User: The target is a DUF4258 domain-containing protein from Burkholderiales.

Target sequence: MSQPTPIPLNDANMLRIIRELAQEPANVFVKKHARMRMKERSITLAQVVTCLRRGSIDEHAHESTGGDWRCTLRYQQAGDLVRVAAAIEKDESGQWIAVVTVF

Starting minibinder: SEIVSVVYSKEMLRQALPILERINRENGNELYFLLEITIRQTLADAEDSDEEEVEVEVSGEDAELLEELIAKVVEKQQQ

All structures and binding effects here are computed predictions, not measurements. What does Leu34→Met do to the binder?

Expert: Predicted stability is essentially unchanged, so the starting design remains the reference. Leu34, in the binder's second helix, touches target Leu45, Ala46 and Val49. Methionine loses Val49 but still offers a hydrophobic side chain to the others.

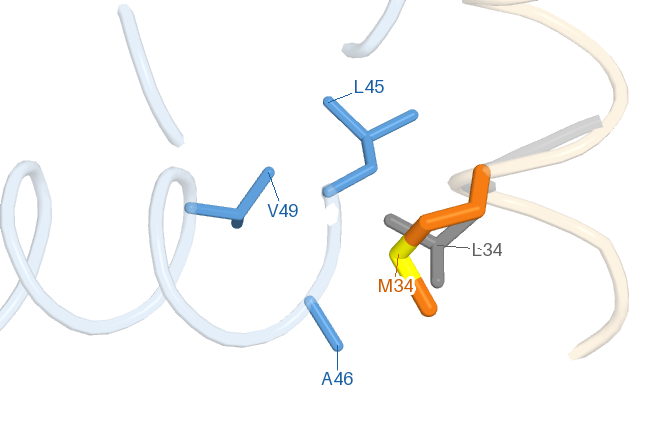
Leu34→Met beside target Leu45, Ala46 and Val49, with the old side chain gray, the new one orange and target residues blue. Dashes in these pictures mark polar contacts in a single prediction; a bond that most other predictions lack is treated as absent in the text.

User: What about Gln41→Leu/Glu57→Ile?

Expert: The pair is predicted to destabilize the complex. Gln41, on the same helix, touches target Phe29 and hydrogen-bonds to the backbone of Val30; leucine merely rests against Val30. On the binder's second strand, Ile57 cannot keep glutamate's salt bridge to target Lys39. Either polar loss could be responsible.

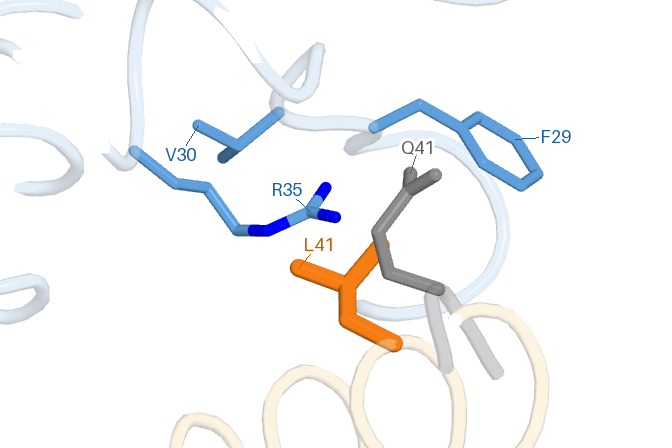
Gln41→Leu near target Phe29, Val30 and Arg35.

User: And Arg40→Ile/Gln41→Leu?

Expert: This is predicted to destabilize the complex greatly, and the binder sits differently. Position 40 leaves target Ala26 for Leu45, Ala46 and Val49, while position 41 leaves Phe29 and Val30 for Glu24, Pro25, Val49 and Arg53. Replacing polar residues with greasy ones may favor this other placement.

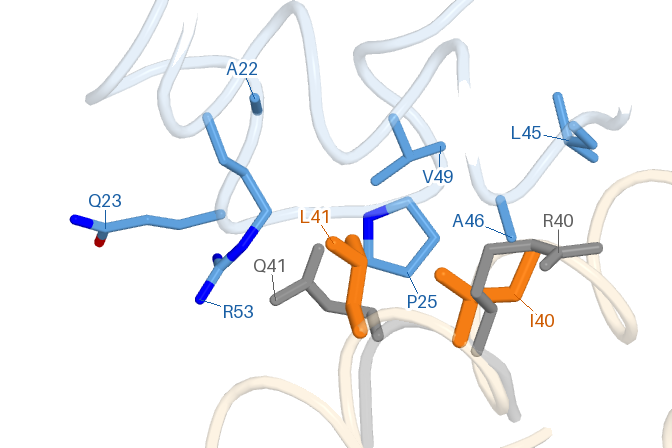
Arg40→Ile/Gln41→Leu, with the binders superimposed, near target Pro25, Leu45, Val49 and Arg53.

User: How does Ile3→Tyr/Gln41→Asn fare?

Expert: It is predicted to stabilize the complex and becomes the reference. Ile3, on the binder's first strand, has no steady target contact, whereas tyrosine hydrogen-bonds to the backbone of target Ile43. The shorter amide of Asn41 keeps the Phe29 contact and bonds to the target backbone at Val28 as well as Val30. Both edits may contribute.

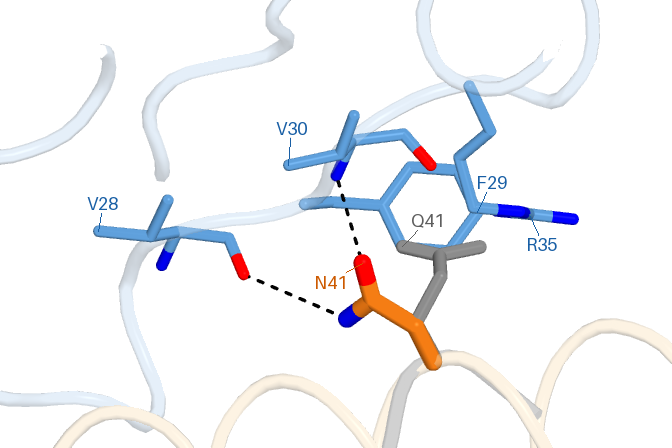
Gln41→Asn beside target Val28, Phe29 and Val30.

User: What happens with Tyr3→Lys/Arg40→Trp?

Expert: A large destabilization is predicted. Lys3 loses the bond to target Ile43, and Trp40, despite its bulk, touches only target Ala26, as arginine does. The lost bond is a plausible cause, though tryptophan may share the blame.

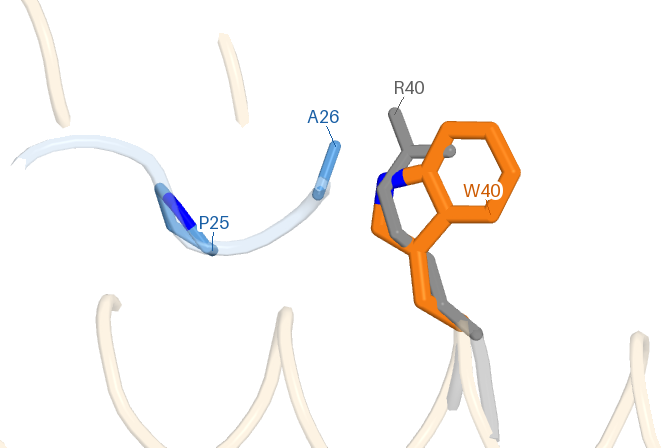
Arg40→Trp near target Pro25 and Ala26.

User: And Ala44→Arg alone?

Expert: This edit is predicted to stabilize the complex and joins the reference. Alanine, in the binder's second helix, only grazes target Phe29. Arginine reaches both Phe29 and Trp96, and its long chain and flat, charged tip probably suit those aromatic rings.

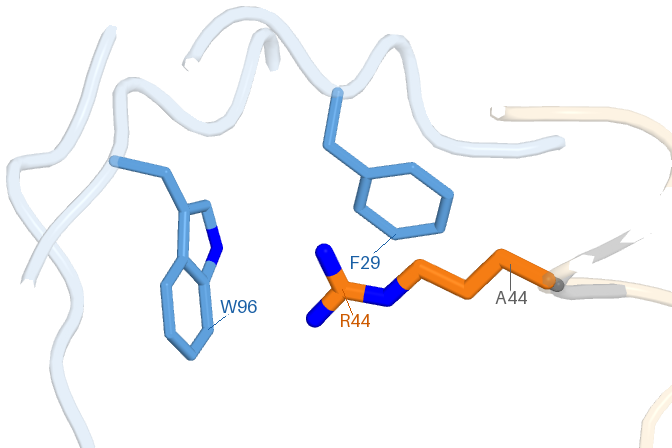
Ala44→Arg beside target Phe29 and Trp96.

User: What of Tyr3→Asp/Phe33→Leu/Asn41→Arg?

Expert: Together they are predicted to destabilize the complex severely, leaving no reliable placement for the binder. In the reference, Tyr3 touches target Lys39 besides bonding to Ile43, Phe33 lies against target Gln23, Glu24, Pro25 and Arg53, and Asn41 holds the target's strand. All are replaced at once, so their roles cannot be separated.

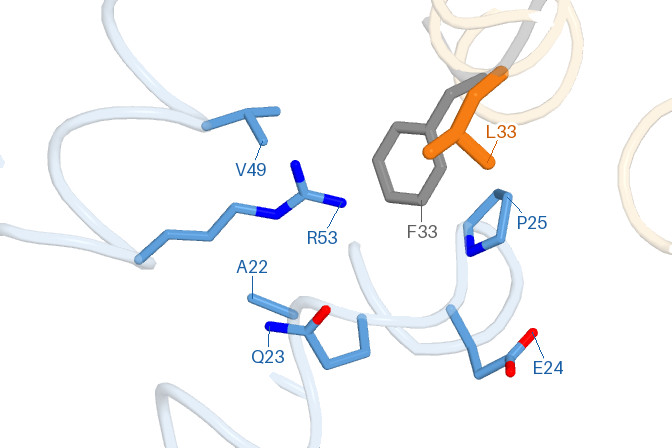
Phe33→Leu, overlaid on the reference pose, near target Gln23, Glu24, Pro25 and Arg53.

User: How about Tyr3→Val/Leu34→Trp/Ile37→Phe?

Expert: The prediction is a strong destabilization, with the binding mode uncertain. Ile37 normally nestles against target Pro25, Val28 and Leu45, next to the patch Leu34 covers. Larger rings may crowd this surface, and valine lacks tyrosine's hydroxyl for hydrogen bonding.

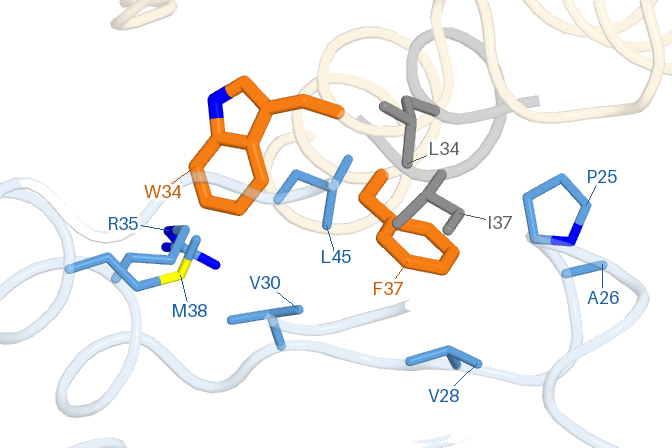
Leu34→Trp and Ile37→Phe near target Pro25, Val28 and Leu45.

User: And Tyr3→Asn/Glu36→Lys/Ile37→Val?

Expert: These are predicted to destabilize the complex. Lys36 still touches target Pro25, and Val37 keeps isoleucine's partners, but Asn3 loses target Lys39 and Ile43. That makes position 3 the likeliest cause, though it is not isolated. A new salt bridge from binder Glu30 to target Arg53 does not make up the difference.

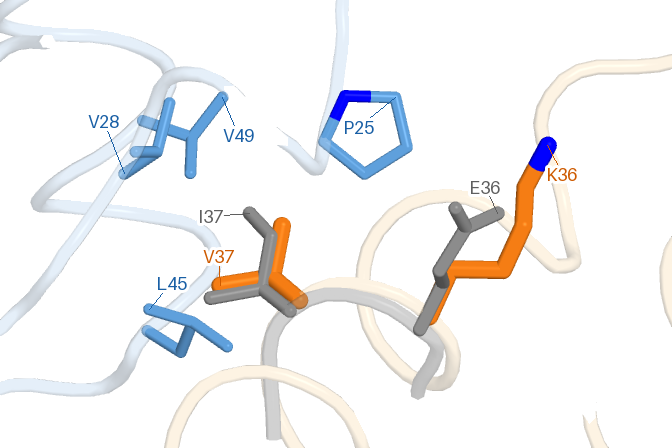
Glu36→Lys and Ile37→Val near target Pro25, Val28 and Leu45.

User: What does Arg40→Leu do?

Expert: It leaves predicted stability about the same and is not kept. Leucine retains the contact with target Ala26 and adds Pro25, so arginine's charge seems dispensable beside this loop.

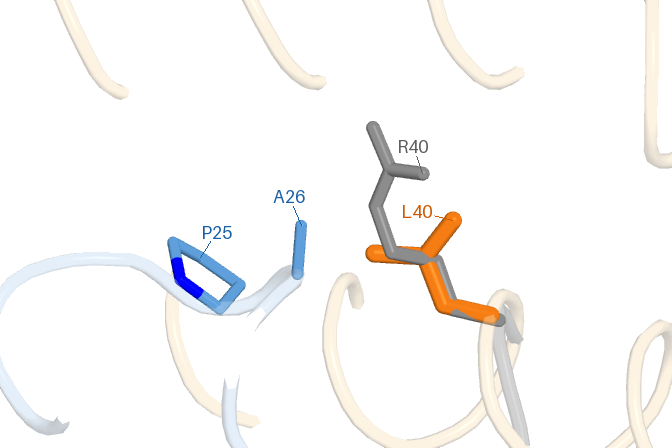
Arg40→Leu beside target Pro25 and Ala26.

User: What about Phe33→Ser/Asn41→Val/Arg44→Val?

Expert: This design is predicted to be far less stable, and no dependable pose emerges. Serine lacks the ring that covers target Pro25 and its neighbors, Val41 has no amide for the target backbone, and Val44 is probably too short to reach target Trp96. Any of these could matter.

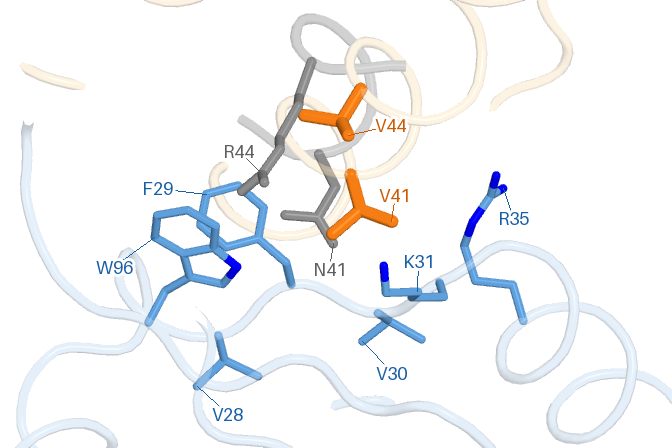
Asn41→Val and Arg44→Val near target Val28, Phe29, Val30 and Trp96.

User: And Glu75→Lys?

Expert: No appreciable change is predicted, and the reference stands. This position in the binder's third helix has no steady target contact with either charge.

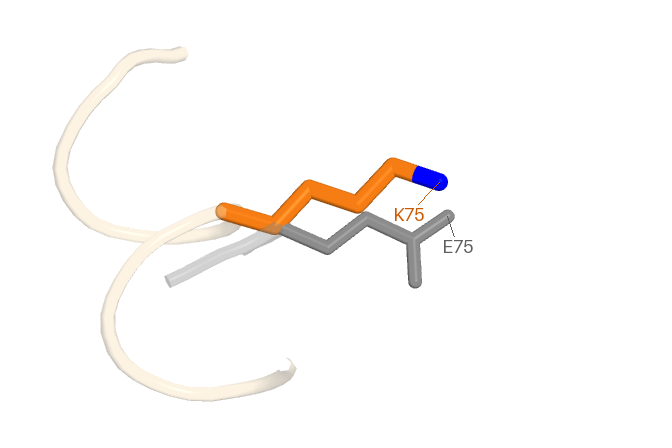
Glu75→Lys, with no target residue close enough to draw.

User: How does Glu36→Asn/Asn41→Lys fare?

Expert: It is predicted to destabilize the complex sharply, and the binder finds no convincing position. Glu36 only touches target Pro25, so suspicion falls more on Lys41, which cannot both donate and accept backbone hydrogen bonds as an amide can. Neither edit is isolated, however.

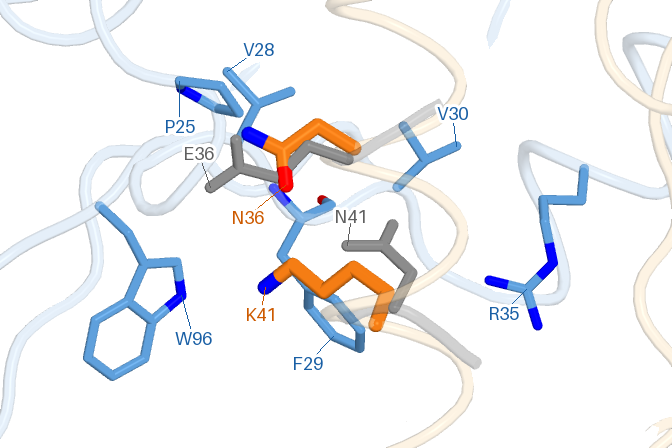
Glu36→Asn/Asn41→Lys, overlaid on the reference pose, near target Pro25, Val28 and Val30.

User: What about Ile19→Val?

Expert: The predicted effect is neutral, so Ile19 stays. Neither side chain, in the binder's first helix, makes steady contact with the target.

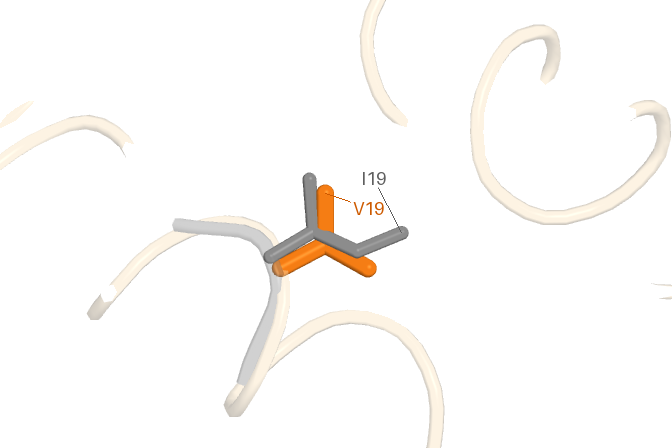
Ile19→Val, with no target residue within drawing range.

User: And Asp45→Asn?

Expert: Predicted stability hardly moves, and Asp45 is retained. Aspartate, on the binder's second helix, touches target Lys32 and forms a salt bridge with Arg35; asparagine gives up both and touches Phe29. The bridge may be worth little, or the new contact may compensate.

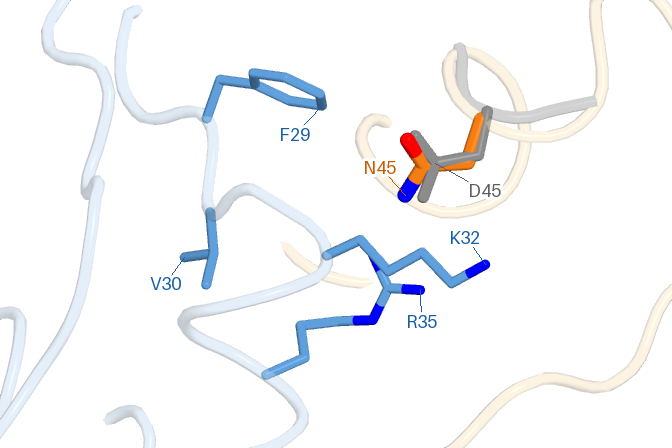
Asp45→Asn near target Phe29, Lys32 and Arg35.

User: What happens with Glu36→Leu/Ile37→Lys/Glu57→Tyr?

Expert: A major destabilization is predicted, with no trustworthy arrangement of the chains. Lys37 would bring a charge to the hydrophobic patch of target Pro25, Val28 and Leu45, which is probably costly. Tyr57 also cannot form the salt bridge to target Lys39, and the part played by Leu36 is unclear.

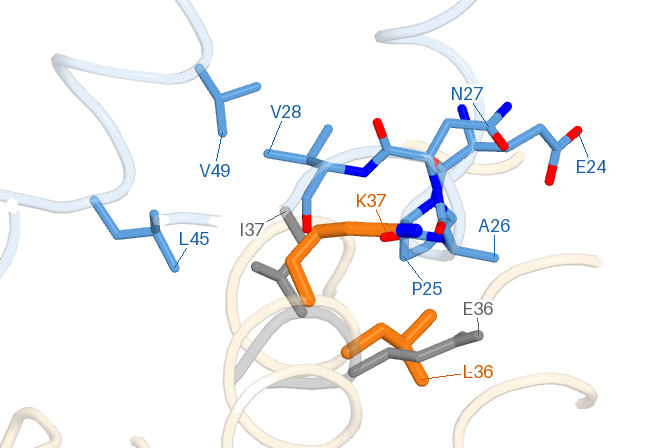
Glu36→Leu and Ile37→Lys, overlaid on the reference pose, near target Pro25, Val28 and Leu45.

User: And Arg14→Glu/Leu31→Asp/Ser59→Glu?

Expert: The set is predicted to stabilize the complex and becomes the reference. Ser59, on the binder's second strand, has no steady target contact, but glutamate reaches target Thr44 and hydrogen-bonds to the backbone of Leu45. That backbone lies at a helix start, where a carboxylate is often favorable. Binder positions 14 and 31 stay out of steady contact, though their added negative charge might help near this target's lysines and arginines. No edit can take sole credit.

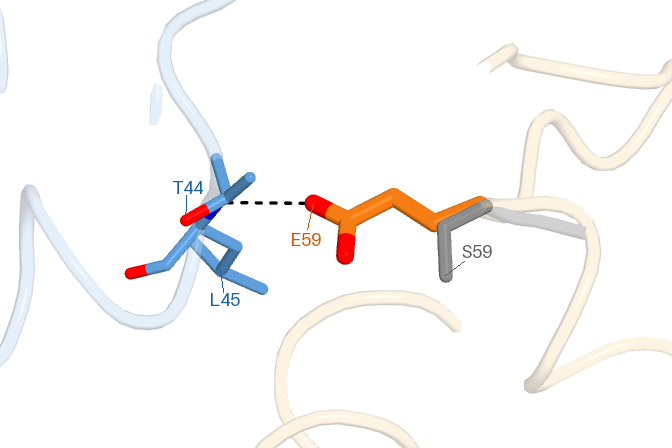
Ser59→Glu beside target Thr44 and Leu45.

User: Which design is best overall?

Expert: This last one, carrying Ile3→Tyr/Arg14→Glu/Leu31→Asp/Gln41→Asn/Ala44→Arg/Ser59→Glu. It is predicted to form a far more stable complex than the starting design, with a confidently modelled interface.

Final sequence: SEYVSVVYSKEMLEQALPILERINRENGNEDYFLLEITIRNTLRDAEDSDEEEVEVEVEGEDAELLEELIAKVVEKQQQ

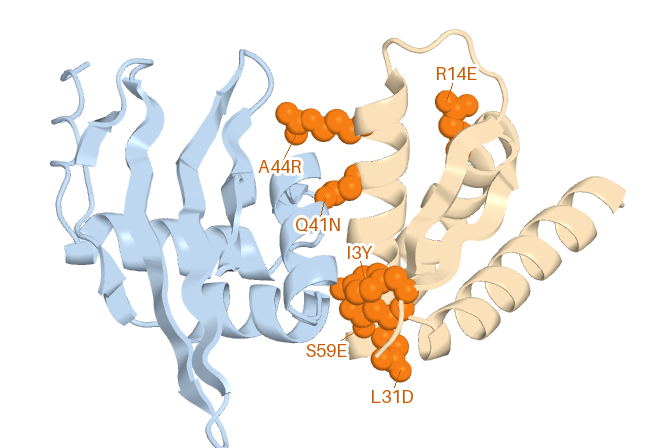
The final complex, with the target pale blue, the binder pale orange and side chains differing from the start as orange spheres.

User: So what does this target want from a binder?

Expert: The predictions favor a helix with a hydrophobic face: Phe33 over target Pro25 and its neighbors, and medium aliphatic side chains at 34 and 37 against target Val28, Leu45, Ala46 and Val49. Further along, they favor a small amide at 41 for the backbone of target Val28 and Val30, and arginine at 44 against target Phe29 and Trp96, the only gain traced to a single edit.

The binder's strands supply polar support, with Tyr3 bonding to target Ile43, Glu57 pairing with Lys39, and Glu59 bonding to Leu45. There is some latitude at binder positions 34, 40 and 45, which accept methionine, leucine and asparagine respectively.

The predictions argue against replacing Tyr3, putting hydrophobic or long basic residues at 41, shrinking Phe33, or bringing bulky rings or charge to the patch under 34 and 37. These cautions come from combined edits, so each is less certain on its own.